# Recognition of HapK by a designed minibinder

The target was HapK, a bacterial REDY-like protein, and the starting design was a helical minibinder of 90 residues.

Target sequence: MQRVFVMYKLKPGVSMDDYRKWSQEVDQKITPHQPGVKSFKVFEIKGAEKGTPPYQIVEDIEVESWEAWQKVVDGEGMKKVITEWNNYGDADTLIAVYGDQIEPI

Starting binder: MLEELRREAERLEREAEELARRAGLSYYFRIIRAYLYNSNISEEELRRFAERRERKAEENRGPEGELRRRLYRTMAAFFRTYLEIRRLER

The two are predicted to dock like this:
Amino acid sequence: MQRVFVMYKLKPGVSMDDYRKWSQEVDQKITPHQPGVKSFKVFEIKGAEKGTPPYQIVEDIEVESWEAWQKVVDGEGMKKVITEWNNYGDADTLIAVYGDQIEPI
Amino acid sequence: MLEELRREAERLEREAEELARRAGLSYYFRIIRAYLYNSNISEEELRRFAERRERKAEENRGPEGELRRRLYRTMAAFFRTYLEIRRLER
């Protein structure tokens, strides 16, 4: 299992309330059920210790592998999500990182 | 000719995909490409996509920015070629 973190800002002028509703009603109903996805959690960033947060949304994705997640993104099951996400997210701010959990003792 | 434009678009897409892989921007490129192919993107929005990539290329000056500059310029060319195809297919 790997963890993927996807981070981005919303487009200028997009309401967080509108994004939140779309996330709850569309994204979070589809994405968690895609092949190889074990969990999908979405976080609204409320602030930073200093200054303006560099990102507004963090997605925390537990998935079989980074490669499996890439296939999900390209898959037919995600067509609606990807199309509609672009109404809200600013793709130019998008960062994805992935890795393995350092297990607790 | 439409066929020539389609061949050019395919070449630019493959080149952008490879540059994105090398630049560590494969995920970024996949999201944008998926939107391009799966939405009813307007001609104006597509033009703005190309212009935005051109600006991002200019932001990546210097030797350390060469790979990203090439990626963004290739993406801009791809978007402009795709726009021309869409206009001819109308």

The binder lay with its second helix against the target. Y27 sat among target V6, W66, W69, V73, L94 and A96, I31 against target W85 and L94, and I32 against target A91. R30 formed a salt bridge with target D74, while R52 and R53, from the third helix, paired with target D92.

All structures and binding outcomes here came from computation rather than experiment. Residues belong to the binder unless marked as the target's, and each design was built on the running best, initially the starting design.

## Design 1: A34G/Y35A/F49Y

Against the running best, A34G/Y35A/F49Y was predicted to bind more strongly, and was kept. The smaller residues at 34 and 35 largely released target I82 and T83, while Y49 hydrogen-bonded to target K11. E45 also paired with that lysine, and the I31 backbone bonded to target N86. Trimming the helix may have let it settle differently, though no mutation was tested alone.

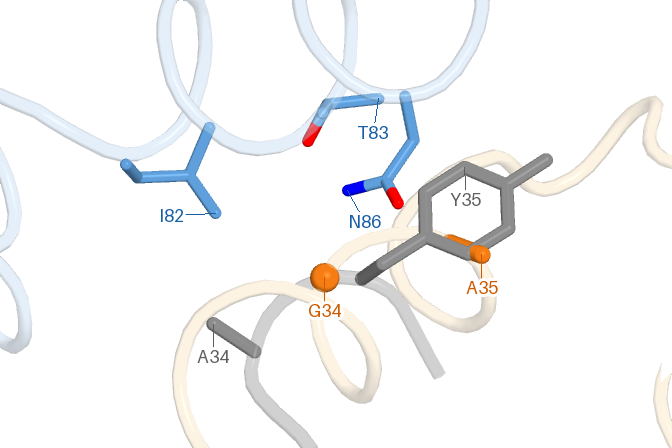
Y35A and A34G beside target I82, T83 and N86, with old side chains gray, new ones orange and target residues blue. These views use one predicted model apiece and draw its polar contacts as dashes; the text goes by what most predictions agree on, which may be fewer bonds.

## Design 2: Y28I/R30P/K56L

The predicted effect of Y28I/R30P/K56L on binding was severely detrimental, and the mutations were dropped. Y28 and K56 had met target D92, and R30 target Q70 and D74, but the new binder could not be placed reliably. Proline, lacking a backbone hydrogen-bond donor, may have disrupted the helix.

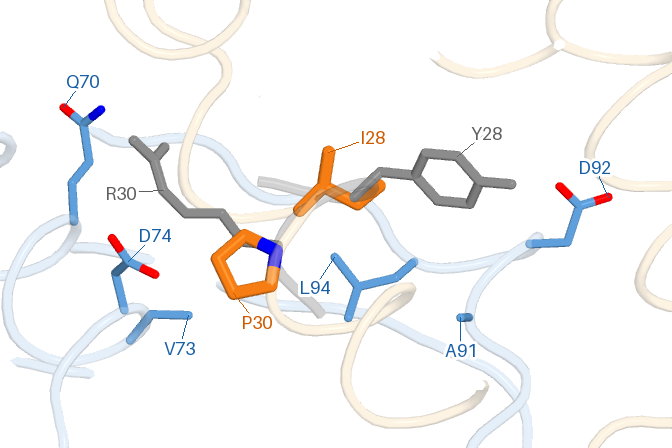
R30P and Y28I near target Q70, D74, A91 and D92.

## Design 3: I32F

With I32F in the binder, modelled affinity fell, so isoleucine stayed. The ring reached target D92 as well as A91, but hydrogen bonds from Y27 to target W69 and from Y28 to target D92 disappeared. The extra bulk seemingly shifted its neighbours.

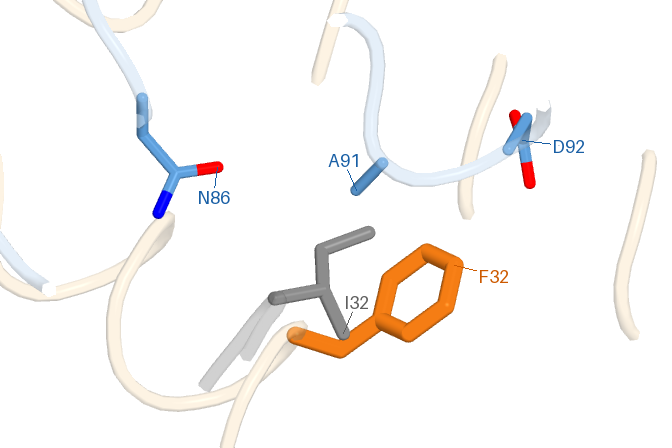
I32F beside target N86, A91 and D92.

## Design 4: I32S

Compared with the running best, I32S gave far weaker predicted binding and was discarded. Serine only grazed target A91, whose methyl group probably needed the nonpolar cover that isoleucine had supplied.

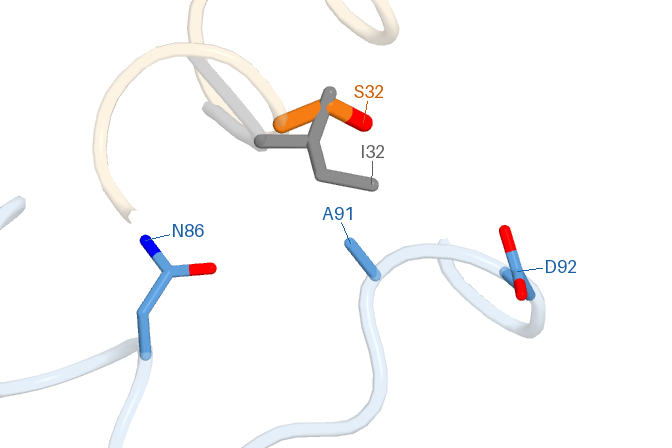
I32S beside target N86, A91 and D92.

## Design 5: I31Q/I32R/R33E

The computed effect of I31Q/I32R/R33E was detrimental, leaving the running best unchanged. Q31 retained isoleucine's contacts but placed an amide against hydrophobic target W85 and L94. R32 exchanged packing against target A91 for a hydrogen bond to its backbone, and reversing the charge at 33 removed a salt bridge to target D74. Any of these could have contributed.

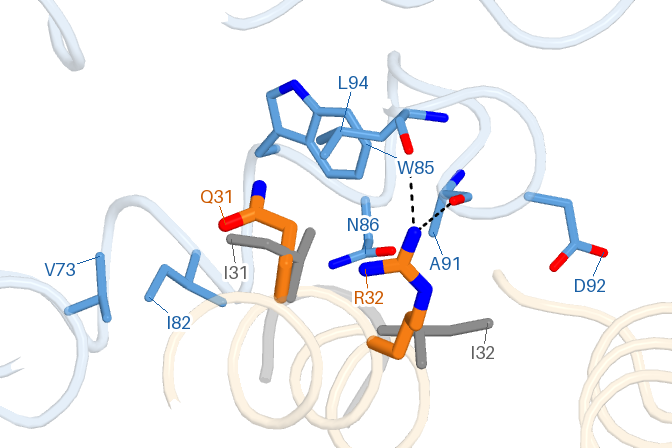
I31Q and I32R near target W85, A91 and L94.

## Design 6: R30V

When R30V entered the binder, predicted affinity rose, and the mutation was retained. Arginine's hydrogen bond to target Q70 and salt bridge to target D74 gave way to valine resting against target V73 and D74. Compact nonpolar contact apparently outweighed polar bonds, for which water competes.

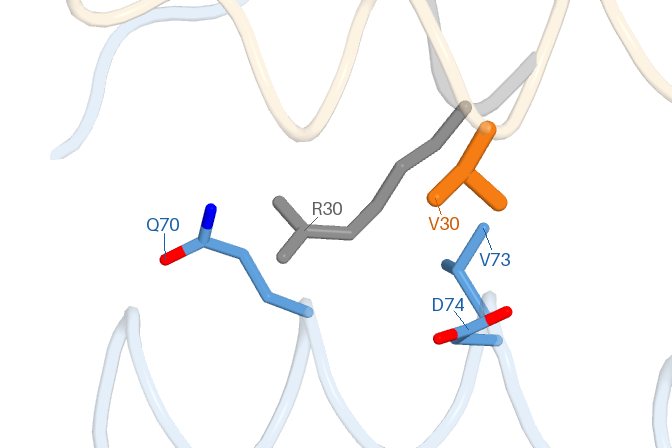
R30V beside target Q70, V73 and D74.

## Design 7: I32G/N40G/K56R

Relative to the running best, I32G/N40G/K56R was far weaker in predicted binding and was set aside. No dependable arrangement emerged to explain why. Glycine removed the side chain covering target A91 and may also have loosened the helix.

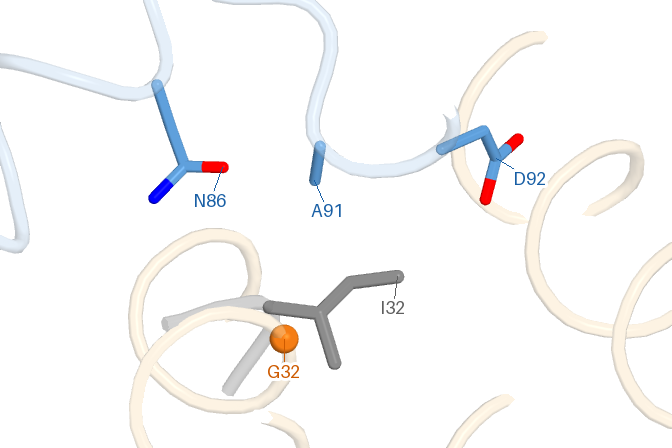
I32G near target N86, A91 and D92.

## Design 8: I32F

The modelled effect of I32F, now alongside V30, was again detrimental, and it was not adopted. As before, the ring added contact with target D92 while Y27 lost its hydrogen bond to target W69, suggesting that positions 27 and 32 were coupled.

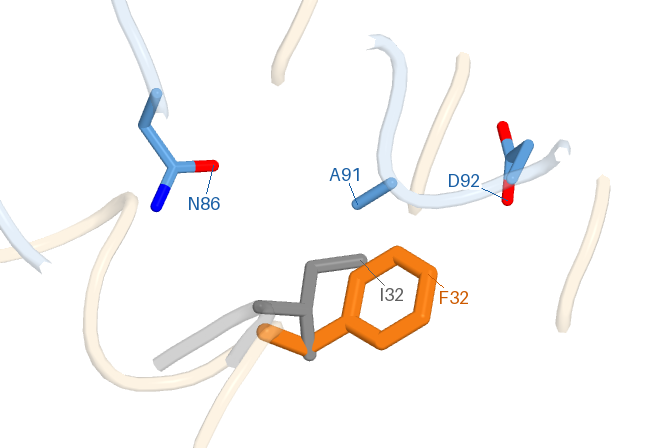
I32F with target N86, A91 and D92.

## Design 9: Y27V/E45D/R53H

With Y27V/E45D/R53H, expected affinity fell sharply, and the running best stood. Valine no longer reached target W69, L94 or A96, probably leaving the hydrophobic pocket underfilled. The other mutations cost salt bridges to target K11 and D92.

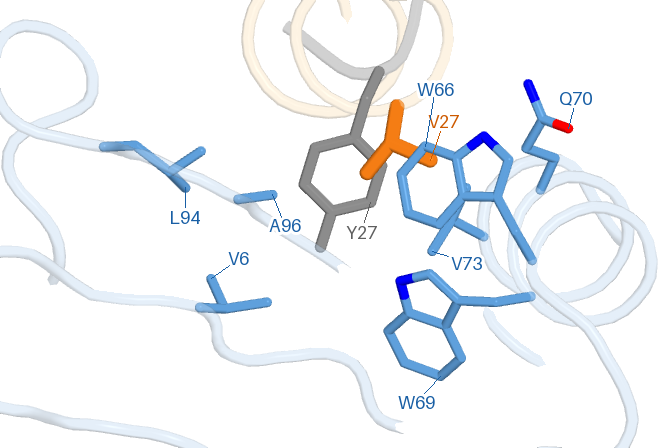
Y27V among target W66, W69, V73, L94 and A96.

## Design 10: I31L/N40S/R53M

Against the running best, I31L/N40S/R53M was predicted to bind more weakly and was dropped. Leucine preserved isoleucine's contacts and added target I82, but neutral M53 could not pair with target D92. E45 also parted from target K11, so lost charge pairs were a plausible cause.

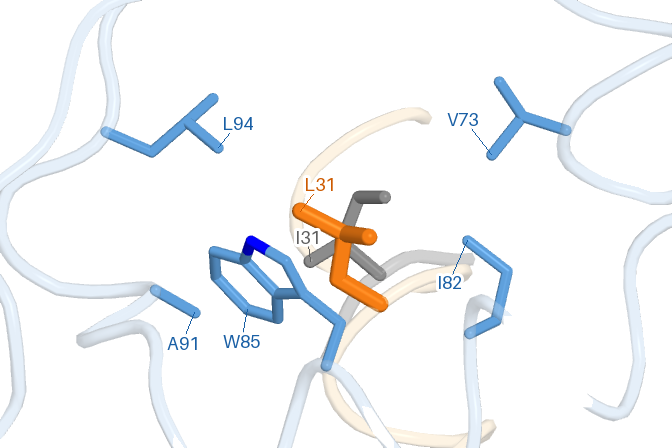
I31L beside target I82, W85 and L94.

## Design 11: I31N/I32K/N38Y

The predicted effect of I31N/I32K/N38Y was strongly detrimental, and none was kept. The isoleucines had covered target W85, L94 and A91, and N38 had hydrogen-bonded to target T83 and N87. The new complex was too uncertain to interpret, though polar replacements probably suited the hydrophobic patch poorly.

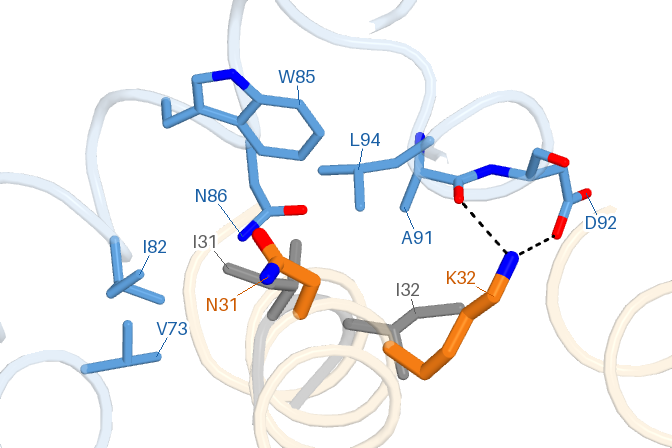
I31N and I32K near target W85, A91 and L94.

## Design 12: Y27F/I32F/F78W

Once Y27F/I32F/F78W was introduced, computed affinity rose, giving a new running best. F27 occupied tyrosine's pocket without the hydrogen bond and also reached target V6, while F32 lay against target A91 and D92. Perhaps F32 was now tolerated because position 27 had no hydroxyl bond to lose. W78 made no lasting target contact, but an indirect contribution remained possible.

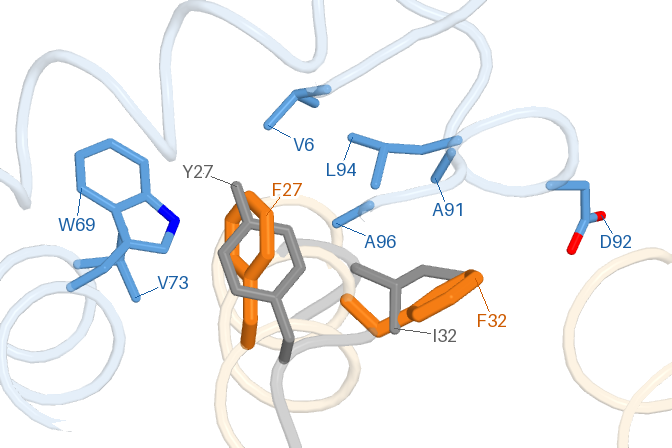
Y27F and I32F among target V6, W69, A91 and D92.

## Design 13: E17R/I41V/K56L

Compared with the running best, E17R/I41V/K56L gave stronger predicted binding and was carried forward. E17 had held a negative charge near target D74, whereas R17 formed a salt bridge with it. This seemed the likeliest cause, since V41 simply maintained contact with target N86 and position 56 was by now disengaged.

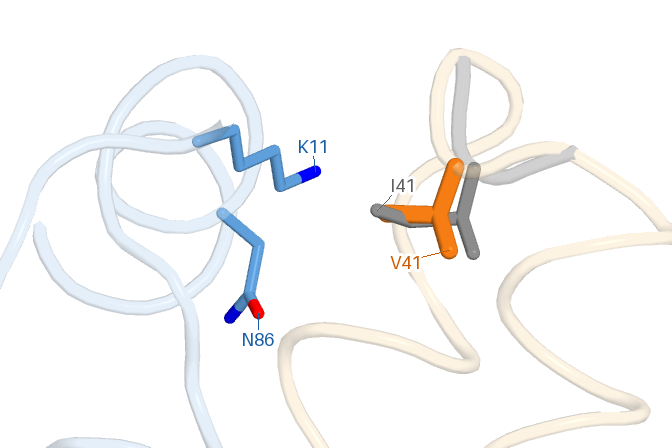
I41V near target K11 and N86.

## Design 14: G24S/F32W/E45D

The modelled effect of G24S/F32W/E45D was severely detrimental, and the design was discarded. S24 merely brushed the target. W32 touched target A91 and D92, but I31 and Y49 lost their hold on that alanine, suggesting crowding. The shorter D45 no longer engaged target K11.

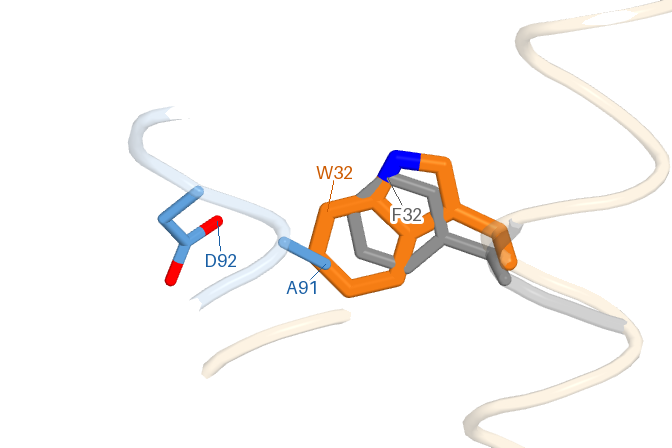
F32W beside target A91 and D92.

## Design 15: I31F/E45D/Y49F

With I31F/E45D/Y49F in place, predicted affinity dropped steeply, so the running best remained. F31 gained target I82, but positions 31 and 49 both left target A91. D45 kept the salt bridge to target K11 without glutamate's close packing, pointing to poorer fit rather than lost charge pairing.

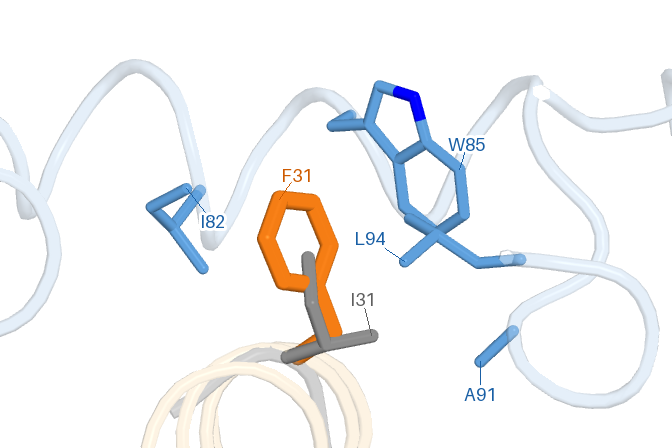
I31F among target I82, W85, A91 and L94.

## Design 16: R17H/A35N/Y37E

Relative to the running best, R17H/A35N/Y37E was predicted to bind far more weakly and was rejected. H17 replaced a salt bridge to target D74 with a hydrogen bond, although R21 took over the pairing, and E37 remained peripheral. N35 hydrogen-bonded to target N86, but V41, E45 and Y49 lost packing contacts, perhaps displaced by the larger residue.

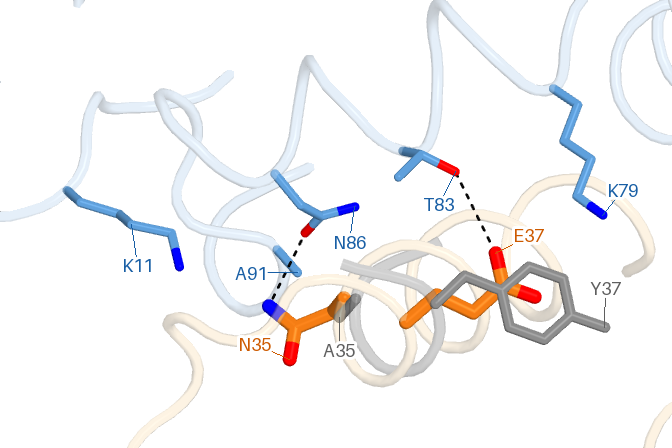
A35N and Y37E near target K79, T83 and N86.

## Design 17: R17D/F32L/Y37E

The computed effect of R17D/F32L/Y37E was detrimental, and the mutations were not retained. D17 forfeited the salt bridge to target D74, and L32 scarcely reached target A91. Either loss could have mattered, while position 37 only skimmed target T83 before and after.

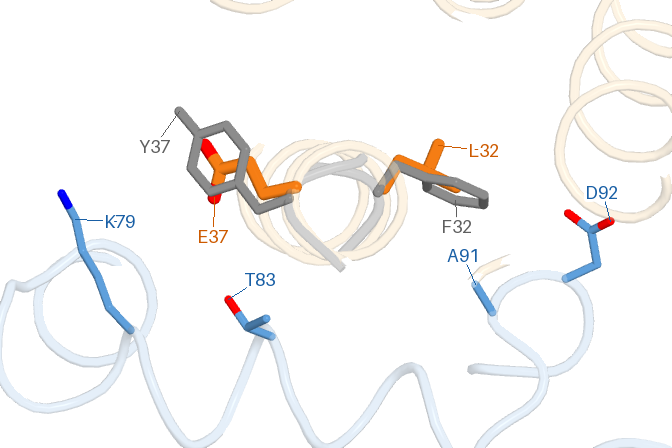
F32L and Y37E near target T83, A91 and D92.

## The final design

Design 13 was the best overall, with a confidently modelled interface and far stronger predicted binding than the start. It carried E17R/Y27F/R30V/I32F/A34G/Y35A/I41V/F49Y/K56L/F78W.

Final binder: MLEELRREAERLEREARELARRAGLSFYFVIFRGALYNSNVSEEELRRYAERRERLAEENRGPEGELRRRLYRTMAAWFRTYLEIRRLER

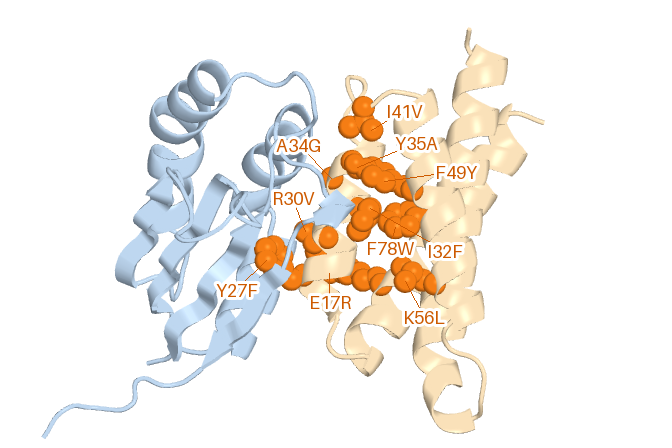
The final complex, with the target pale blue, the binder pale orange and side chains differing from the start as orange spheres.

## What HapK wanted from a binder

The predictions favored a nonpolar face on the second helix: phenylalanine at 27 in the pocket around target W69, valine at 30 against target V73, and isoleucine at 31 against target W85 and L94. Position 32 covered target A91 best as isoleucine, or as phenylalanine when accompanied by F27 and W78. Small residues at 34 and 35 were favored together with Y49.

Around that face, the predictions favored complementary charges: R17 and R33 for target D74, R52 and R53 for target D92, and E45 for target K11. They disfavored serine at 32 and, on the less direct evidence of combined mutations, valine at 27, proline at 30, polar residues or oversized rings at 31 and 32, glycine at 32, a shortened acid at 45, and loss of arginine at 17, 33 or 53.